Scientist: A glutamate ends our target, the SSB domain of Staphylococcus aureus single-stranded DNA-binding protein, and both chains of an antibody Fv reach for it.

The target sequence is MLNRTILVGRLTRDPELRTTQSGVNVASFTLAVNRTFTNAQGEREADFINIIVFKKQAENVNKYLSKGSLAGVDGRLQTRNYENKEGQRVYVTEVVADSIQFLE

The starting Fv is VH: QVQLVQSGAEVKKPGASVKVSCKGSGYTFTDSYIHWVRQAPGQRLEWIGEIYPKKAAPYYNQKFKGRVTLTVDISASTAYMELSSLRSEDTAVYYCARRHYDITTGVLKSVWGQGTLVTVSS VL: DVVMTQSPLSLPVTPGEPASISCRSSQSLSPLFAALLLNWYLQKPGQSPQLLIYGASNRASGVPDRFSGSGSGTDFTLKISRVEAEDVGVYYCMQRLLLTLTFGQGTKVEIK

Folding the sequences together gives this model.
């Protein structure tokens, strides 16, 4: 079915690069996406969206993007969960990027 | 106000190198990519590459890879472009440019240096 | 590699008349981002290029409303509703695709 997420925003911190057991590079970062409106105090709030990206684009993201970089993300929402070391079920929603676009 | 000020014109012989400087002011130097673009007489604009000062990680147009080096000096808020093994066809005006997208206002700011003429002649 | 093709390359105009310049990208990997990444620059005689339009259709600060941009995917257009003498110069489209920036050939607009 249809699952498409398109975002433009700035990285909140440097990307993290890791390698899966199968040898696939994965980069992760959080994108701050400003809302199109201001709140009652005149402040423009942001949404903080977790992004993951695989393979060659993961390498490019890690090498060329850092905290404050402006990026476009075209991907899909994905949910997952895991059990932390306290035995609690942790639920994560993230965007799996199909493409990352450098905007500056 | 945001400003990019480049070093002065240079005359070089074939085979030499040139290093052009670009000093930024009026903004936080590490917050923006610096692009380098050249324009040979009567020709189109040609992108050379970019560098992000925080990473000091340049990315080059493949045409220039191997001959161009982009660097920064953060303490001096200055970017540098060095082009080696110069040929007569490298005669051009070389520009630095800052692109900064303010996602709060939705405005793209684009500021160019004044240009640096590099003449390569025997 | 991406090629940006402008048409026409030379555009003589009478002041007060409309003008239209097209720009075509040889490929588009992300139709949405293609428009976002499409910019128009004006280089007036003897000057550095200046940003005119960004994101295909947004006027840069200080740009008169007689300038407008449109397009998506691979095809983009810059229009000047009424050309003025100060509008002479070379117009460039530019697109960032993946990690590279590519300029069109330029369109020289001049008063006839």
């Amino acid at each position: 079915m249809l699952n498409r997420t398109i975002l433009v925003g700035r990285l909140t911190r440097d990307p993290e690069l890791r390698t899966t057991q199968s040898g696939v590079n994965v980069a992760s970062f959080t994108l701050a996406v400003n809302r199109t409106f201001t709140n009652a105090q005149g402040e423009r709030e942001a949404d903080f969206i977790n992004i993951i990206v695989f393979k060659k684009q993961a390498e490019n993201v890690n090498k060329y993007l850092s905290k404050g970089s402006l990026a476009g993300v075209d991907g899909r929402l994905q949910t997952r969960n895991y059990e932390n070391k306290e035995g609690q079920r942790v639920y994560v929603t993230e965007v799996v990027a199909d493409s990352i676009q450098f905007l500056e | 106000q945001v400003q990019l000020v480049q070093s002065g014109a240079e005359v070089k012989k074939p085979g030499a190198s040139v290093k052009v400087s670009c000093k930024g002011s009026g903004y936080t130097f590490t917050d923006s990519y610096i692009h380098w673009v050249r324009q040979a007489p009567g020709q189109r604009l040609e992108w050379i590459g970019e560098i992000y000062p925080k990473k000091a990680a340049p990315y080059y147009n493949q045409k220039f890879k191997g001959r161009v080096t982009l660097t920064v000096d953060i303490s001096a808020s200055t970017a540098y472009m060095e082009l080696s093994s110069l040929r007569s066809e490298d005669t051009a005006v070389y520009y630095c440019a800052r692109r900064h997208y303010d996602i709060t206002t939705g405005v793209l700011k684009s500021v160019w240096g004044q240009g640096t003429l590099v003449t390569v002649s025997s | 590699d991406v090629v940006m093709t402008q048409s026409p390359l030379s555009l003589p105009v009478t002041p007060g008349e409309p003008a239209s310049i097209s720009c075509r990208s040889s490929q588009s990997l992300s139709p949405l981002f293609a428009a976002l990444l499409l910019n128009w620059y004006l280089q007036k005689p003897g000057q550095s290029p200046q940003l005119l339009i960004y994101g295909a259709s947004n006027r840069a600060s200080g740009v008169p409303d007689r300038f407008s941009g449109s397009g998506s995917g691979t095809d983009f257009t810059l229009k000047i509703s009424r050309v003025e003498a100060e509008d002479v110069g070379v117009y460039y489209c530019m697109q960032r695709l993946l990690l590279t920036l590519t300029f069109g050939q330029g369109t020289k607009v001049e008063i006839k």

How do they meet?

Colleague: Numbering sequentially along each chain, that glutamate is target E104. Its backbone hydrogen-bonds with heavy-chain H35 and light-chain R96. The heavy chain also covers target Y64, S66 and L70, while the light chain covers target I6 and Q101 through L103. Residues I mention without a chain label are the target's. All structures and binding effects here are a model's predictions, not measurements.

Scientist: In the first step, which way does binding move with heavy-chain A57Q and R99K?

Colleague: Downward, by prediction, so the start remains our baseline. The alanine grazes K63 and Y64, and the arginine grazes L103 and E104. The variant has no reliable pose, so I can't explain the loss or assign it to either mutation.

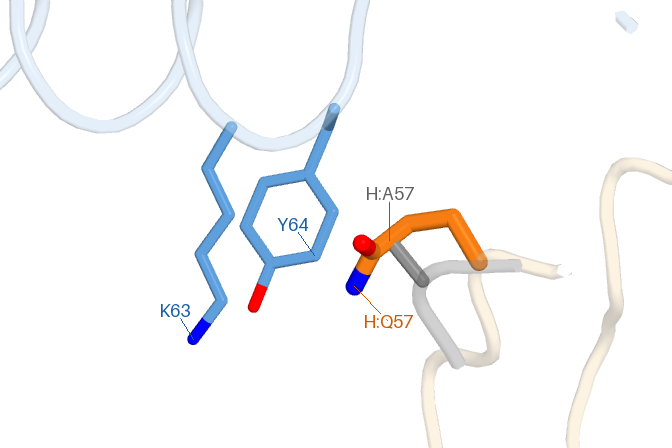
Heavy-chain A57Q near target K63 and Y64, with the old side chain gray, the new one orange and target residues blue. Only one of the repeated predictions is pictured each time, with dashes for its possible hydrogen bonds; the text goes by what most predictions agree on, which may be fewer bonds.

Scientist: Does the variant with light-chain F33Y and R96T retain less affinity than the baseline?

Colleague: Yes, less is predicted. The phenylalanine lies against I6, G72, V73, D74 and Q101, while the arginine hydrogen-bonds to the backbone of F102 and E104. Threonine may be too short to replace it, but the new arrangement is uncertain.

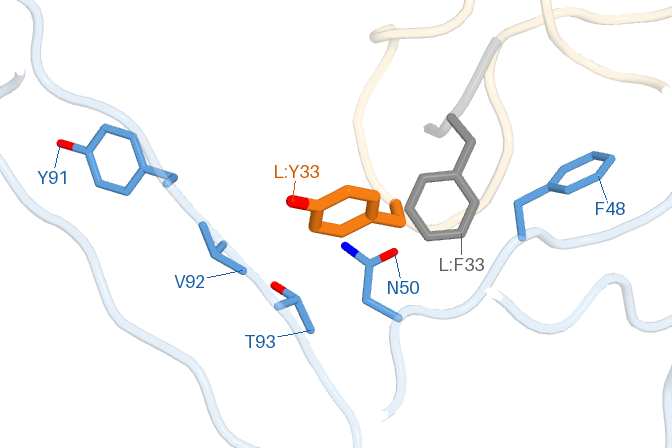
Light-chain F33Y, with the old binder overlaid on the new pose, near target F48, N50 and Y91 through T93.

Scientist: Is heavy-chain H100R expected to increase affinity?

Colleague: Yes, an increase is expected, and this becomes the baseline. Histidine only brushes R10 and E104. Arginine puts its positive charge near that of R10, which would normally repel it, so the contacts don't explain the gain.

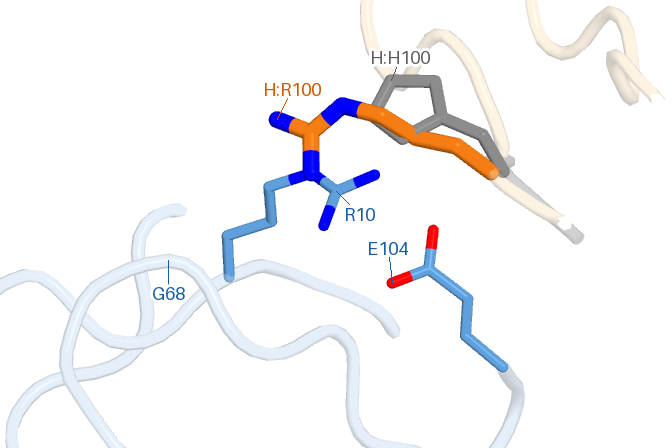
Heavy-chain H100R with target R10, G68 and E104.

Scientist: Would you expect light-chain L98Q to loosen the hold?

Colleague: Yes, it probably loosens in the model. Both residues hydrogen-bond to Q101 through their own backbone. Elsewhere, light-chain F33 leaves I6 and heavy-chain hydrogen bonds rearrange, so any cost may be indirect.

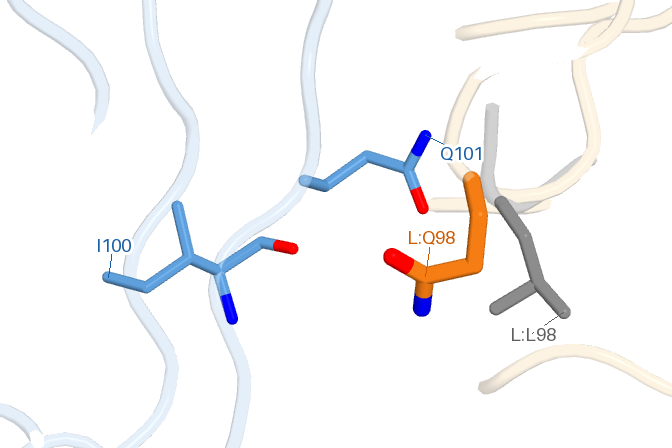
Light-chain L98Q beside target I100 and Q101.

Scientist: Would you keep or drop light-chain L32I combined with L98Q?

Colleague: Keep it; predicted binding improves, and both join the baseline. Isoleucine retains the hydrophobic contact with I6 but sheds leucine's contact with charged D74. The backbone bond to Q101 persists, and heavy-chain Y33 and Y52 pick up S69. Since the glutamine alone probably hurts, I infer that the isoleucine or the pairing helps.

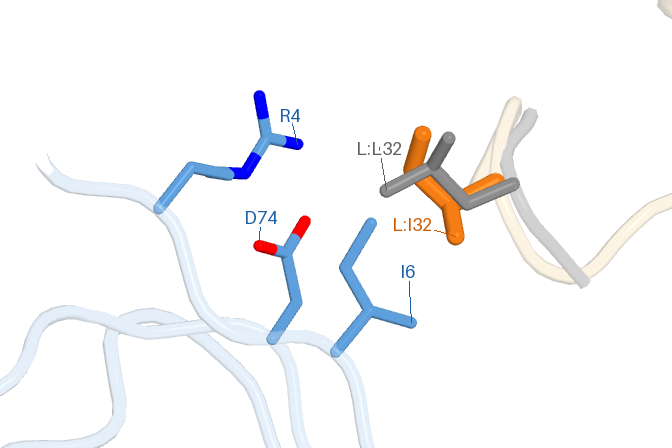
Light-chain L32I with target R4, I6 and D74.

Scientist: How do you rate heavy-chain P58A and T104S with light-chain L36R?

Colleague: Very harmful to predicted binding. The proline skims Y64, the threonine rests on R44 and the leucine meets L103. Putting charge against hydrophobic L103 could be costly, but with three mutations and no dependable pose, that is conjecture.

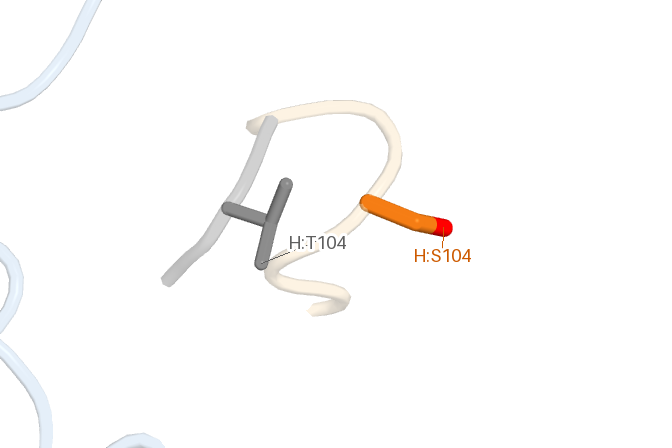
Heavy-chain T104S, with the old binder overlaid on the new pose.

Scientist: Which direction does binding take with heavy-chain I103L?

Colleague: Probably downward, the prediction says. Isoleucine lightly touches G9, R10, N34 and L70, whereas leucine settles against R10 and L70. However, contacts with S69 and a hydrogen bond to Q101 disappear elsewhere, perhaps outweighing the closer local fit.

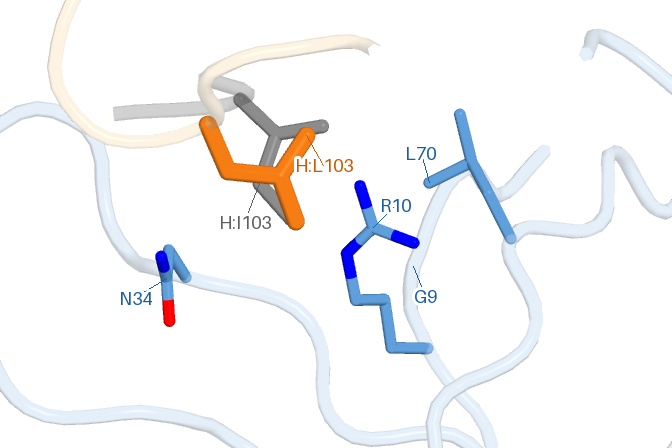
Heavy-chain I103L among target G9, R10, N34 and L70.

Scientist: Do light-chain L37A and R96K leave less affinity than the baseline has?

Colleague: Yes, computed affinity falls. Leucine covers Q101 and L103, but alanine scarcely reaches Q101. Lysine keeps arginine's contacts with F102 and E104 and adds hydrogen bonds. I suspect the lost leucine packing, though this step doesn't separate the mutations.

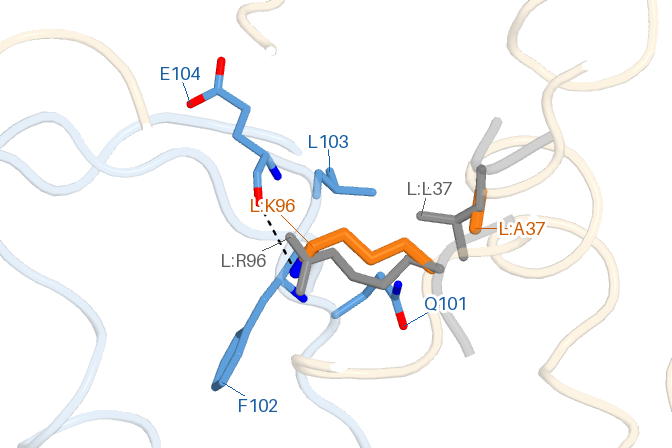
Light-chain R96K and L37A along target Q101 through E104.

Scientist: Should heavy-chain R99F increase affinity?

Colleague: No; a decrease is expected, with some doubt. Arginine hydrogen-bonds to the backbone of L103. Phenylalanine's ring cannot supply that bond and only grazes E104, which may account for the difference.

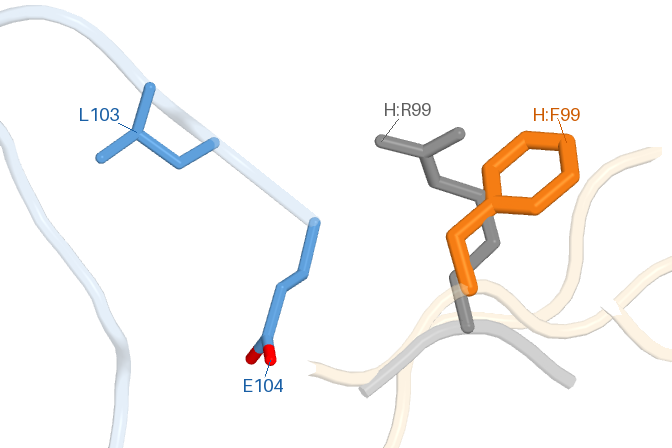
Heavy-chain R99F beside target L103 and E104.

Scientist: Would heavy-chain E50Y and T104E loosen the hold?

Colleague: Probably, according to the model. The first trades a faint contact with E104 for faint ones with Y64 and F102. The second gives up threonine's packing against R44, and glutamate finds no lasting partner despite that arginine's opposite charge.

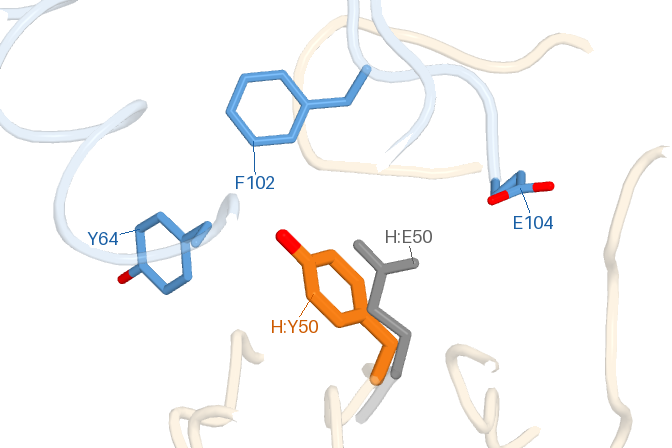
Heavy-chain E50Y with target Y64, F102 and E104.

Scientist: Keep or drop heavy-chain Y52T and K54E with light-chain F33K?

Colleague: Drop it; predicted binding suffers badly. The tyrosine lies along S66, G68 and S69, the original lysine bonds to the backbone of K67, and the phenylalanine covers the patch around I6 and V73. Burying a charge there may be expensive, although the variant cannot be placed reliably.

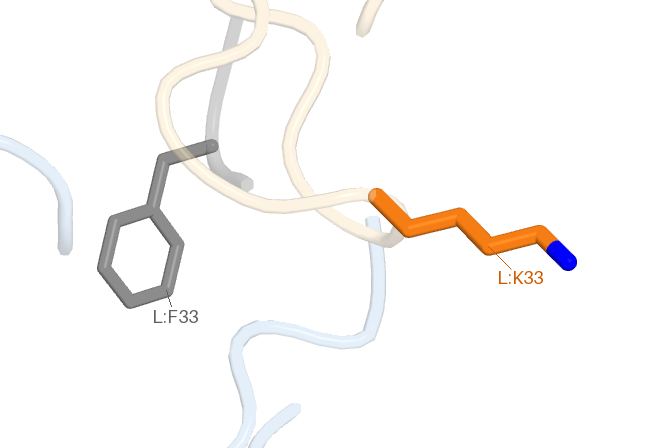
Light-chain F33K, with the old binder overlaid on the new pose.

Scientist: How would you rate heavy-chain Y101Q?

Colleague: Harmful, as modelled. Its backbone still hydrogen-bonds to R10 and E104, but the ring's packing against L70 is gone. That suggests L70 prefers a broad hydrophobic face to a flexible polar amide.

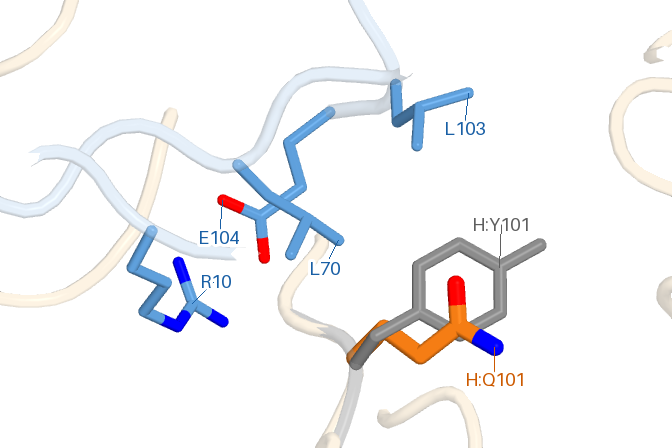
Heavy-chain Y101Q with target R10, L70, L103 and E104.

Scientist: Where does binding go with heavy-chain E50K and A57L plus light-chain F33I?

Colleague: Sharply downward in the prediction. The baseline's alanine nestles against K63 and Y64, with a backbone-to-backbone bond to K63, so leucine may crowd it. The other mutations reverse a charge near E104 and remove the ring over I6. Without a trustworthy pose, the cause stays open.

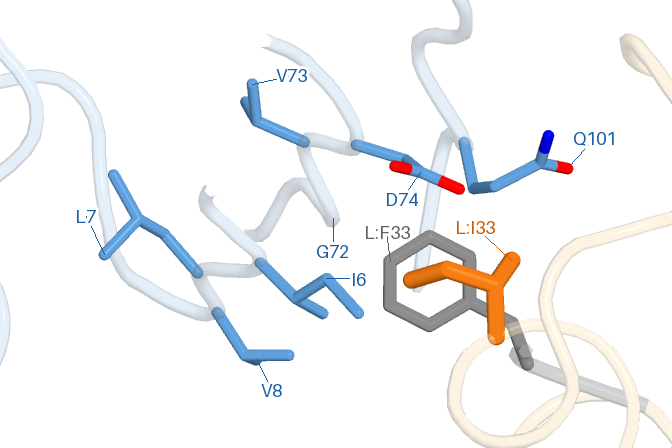
Light-chain F33I with target I6 through V8, G72 through D74, and Q101.

Scientist: Does light-chain L37A alone retain less affinity?

Colleague: Yes, far less is predicted. Alanine loses L103 and hardly touches Q101, while several heavy-chain contacts shift. With the mutation isolated, leucine's hydrophobic reach toward the target's tail looks important.

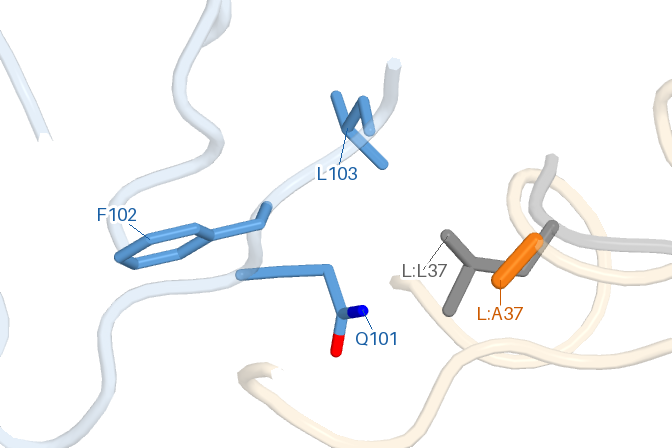
Light-chain L37A beside target Q101, F102 and L103.

Scientist: Are heavy-chain Y52N and I103L with light-chain R96K expected to increase affinity?

Colleague: Yes, an increase is expected, and all three enter the baseline. Asparagine replaces tyrosine's contacts around G68 with hydrogen bonds to S66 and the backbone of Y64, plausibly suiting this polar stretch. Leucine fits more closely against R10 and L70. Lysine gives up arginine's bond to E104 but lies along F102, L103 and E104. The latter two mutations also appear in rejected variants, so context seems to matter, and none earns sole credit.

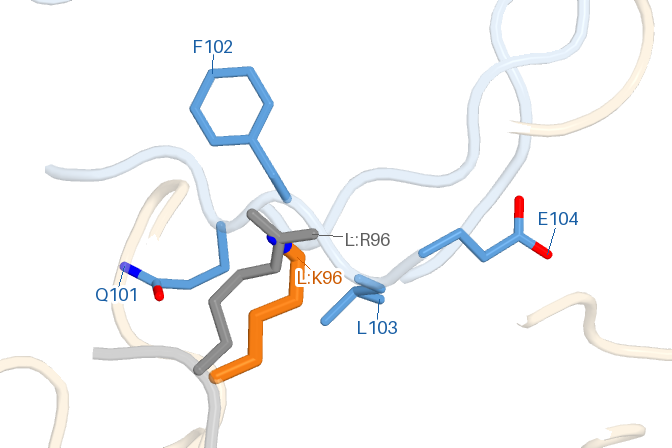
Light-chain R96K along target Q101 through E104.

Scientist: Would you expect heavy-chain R99F with light-chain L97G to loosen the hold?

Colleague: No, the modelled hold is about unchanged, and the baseline stays. Phenylalanine again forfeits the bond to the backbone of L103. Glycine replaces a leucine with no stable target contact and bonds to Q101 through its backbone, while heavy-chain R100 gains a salt bridge with E104. These shifts may cancel.

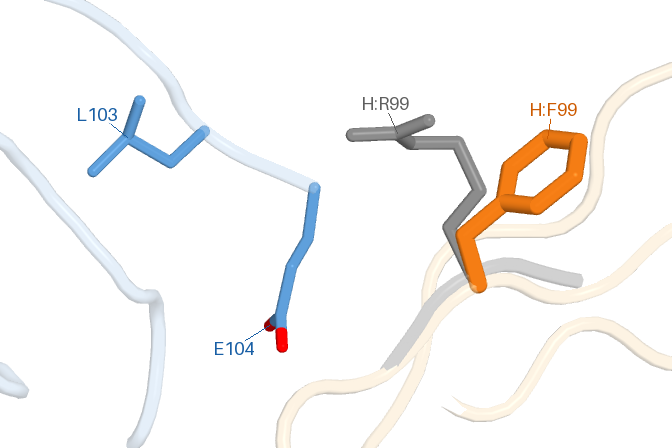
Heavy-chain R99F near target L103 and E104.

Scientist: Would you keep heavy-chain A57E with light-chain F33Y?

Colleague: Drop it; computed binding suffers. Glutamate keeps alanine's contacts with K63 and Y64. Tyrosine adds hydrogen bonds to the backbone of V73 and D74 but loses I6. Either new polar group may pay more for shedding water than it recovers.

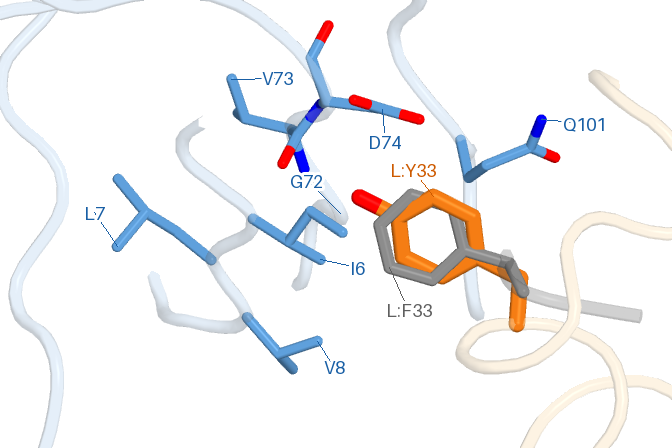
Light-chain F33Y with target I6 through V8, G72 through D74, and Q101.

Scientist: What is your rating of heavy-chain Y33R and N52H?

Colleague: Harmful, by prediction. Arginine preserves tyrosine's bond to the backbone of Y64 but loses its contacts with S69 and E104. Histidine merely brushes S66, without asparagine's hydrogen bonds. Either loss could matter.

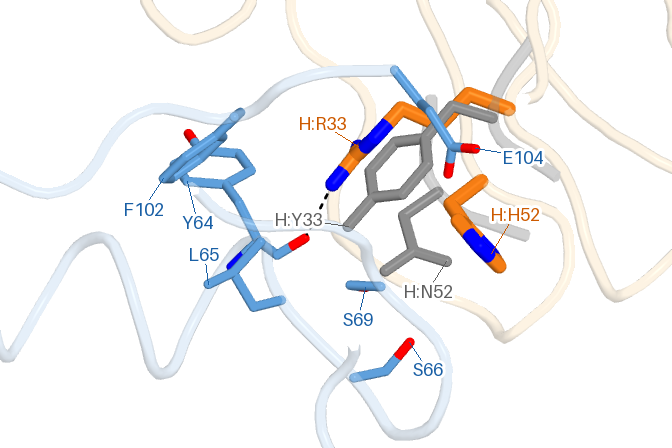
Heavy-chain Y33R and N52H with target Y64 through S66, S69, F102 and E104.

Scientist: Which way does binding move with light-chain L97G alone?

Colleague: There is no clear predicted change, so the baseline stands. Glycine again gains the backbone bond to Q101 that leucine lacks, but light-chain L36 and L37 slip off L103, possibly offsetting it.

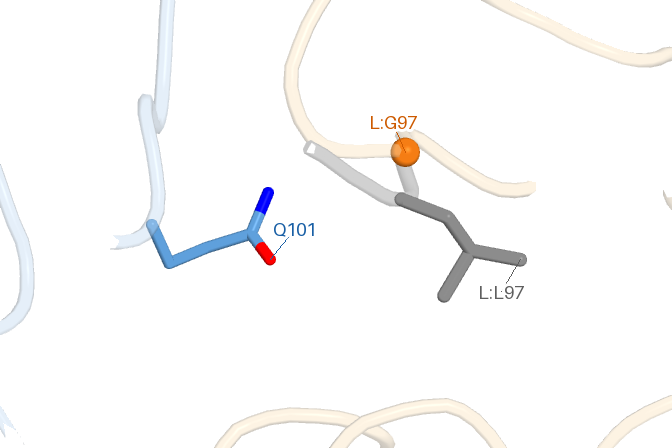
Light-chain L97G beside target Q101.

Scientist: Which design ranks highest overall?

Colleague: The one carrying heavy-chain Y52N, H100R and I103L with light-chain L32I, R96K and L98Q. Its predicted binding is far better than the start's, and its interface is modelled with confidence.

Its sequence is VH: QVQLVQSGAEVKKPGASVKVSCKGSGYTFTDSYIHWVRQAPGQRLEWIGEINPKKAAPYYNQKFKGRVTLTVDISASTAYMELSSLRSEDTAVYYCARRRYDLTTGVLKSVWGQGTLVTVSS VL: DVVMTQSPLSLPVTPGEPASISCRSSQSLSPIFAALLLNWYLQKPGQSPQLLIYGASNRASGVPDRFSGSGSGTDFTLKISRVEAEDVGVYYCMQKLQLTLTFGQGTKVEIK

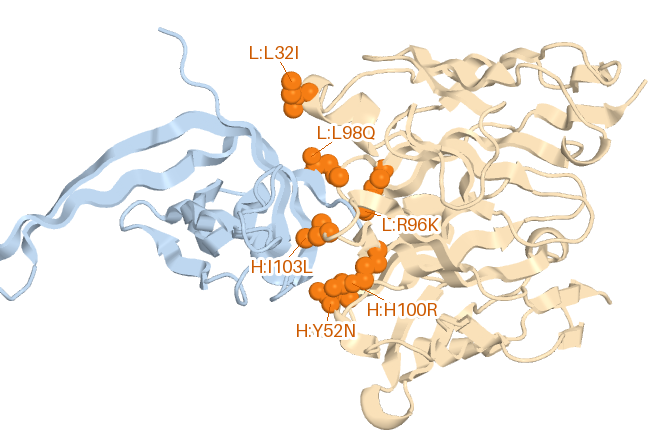
The final complex, with the target pale blue, the binder pale orange and side chains that differ from the start as orange spheres.

Scientist: So what does this target want from a binder?

Colleague: The predictions favor hydrophobic cover for its strands and tail. The clearest cases, from single mutations, are light-chain L37 against Q101 and L103, and the heavy-chain Y101 ring against L70. Light-chain I32 and F33 cover I6, and every variant replacing that phenylalanine fares worse, though always alongside other mutations.

Around Y64 through S69, they favor hydrogen-bonding side chains, heavy-chain Y33 and N52, with small heavy-chain A57 nearby. Light-chain K96 lies along the tail, and heavy-chain L103 rests on R10 and L70. Those preferences all come from combinations. Heavy-chain R99 probably helps by bonding to the tail's backbone, while heavy-chain R100 is favored for reasons the contacts leave unclear.

The predictions argue against trimming the hydrophobic contacts and, less directly, against putting charge into them. An extra hydrogen bond is no assurance of improvement when packing is lost along the way.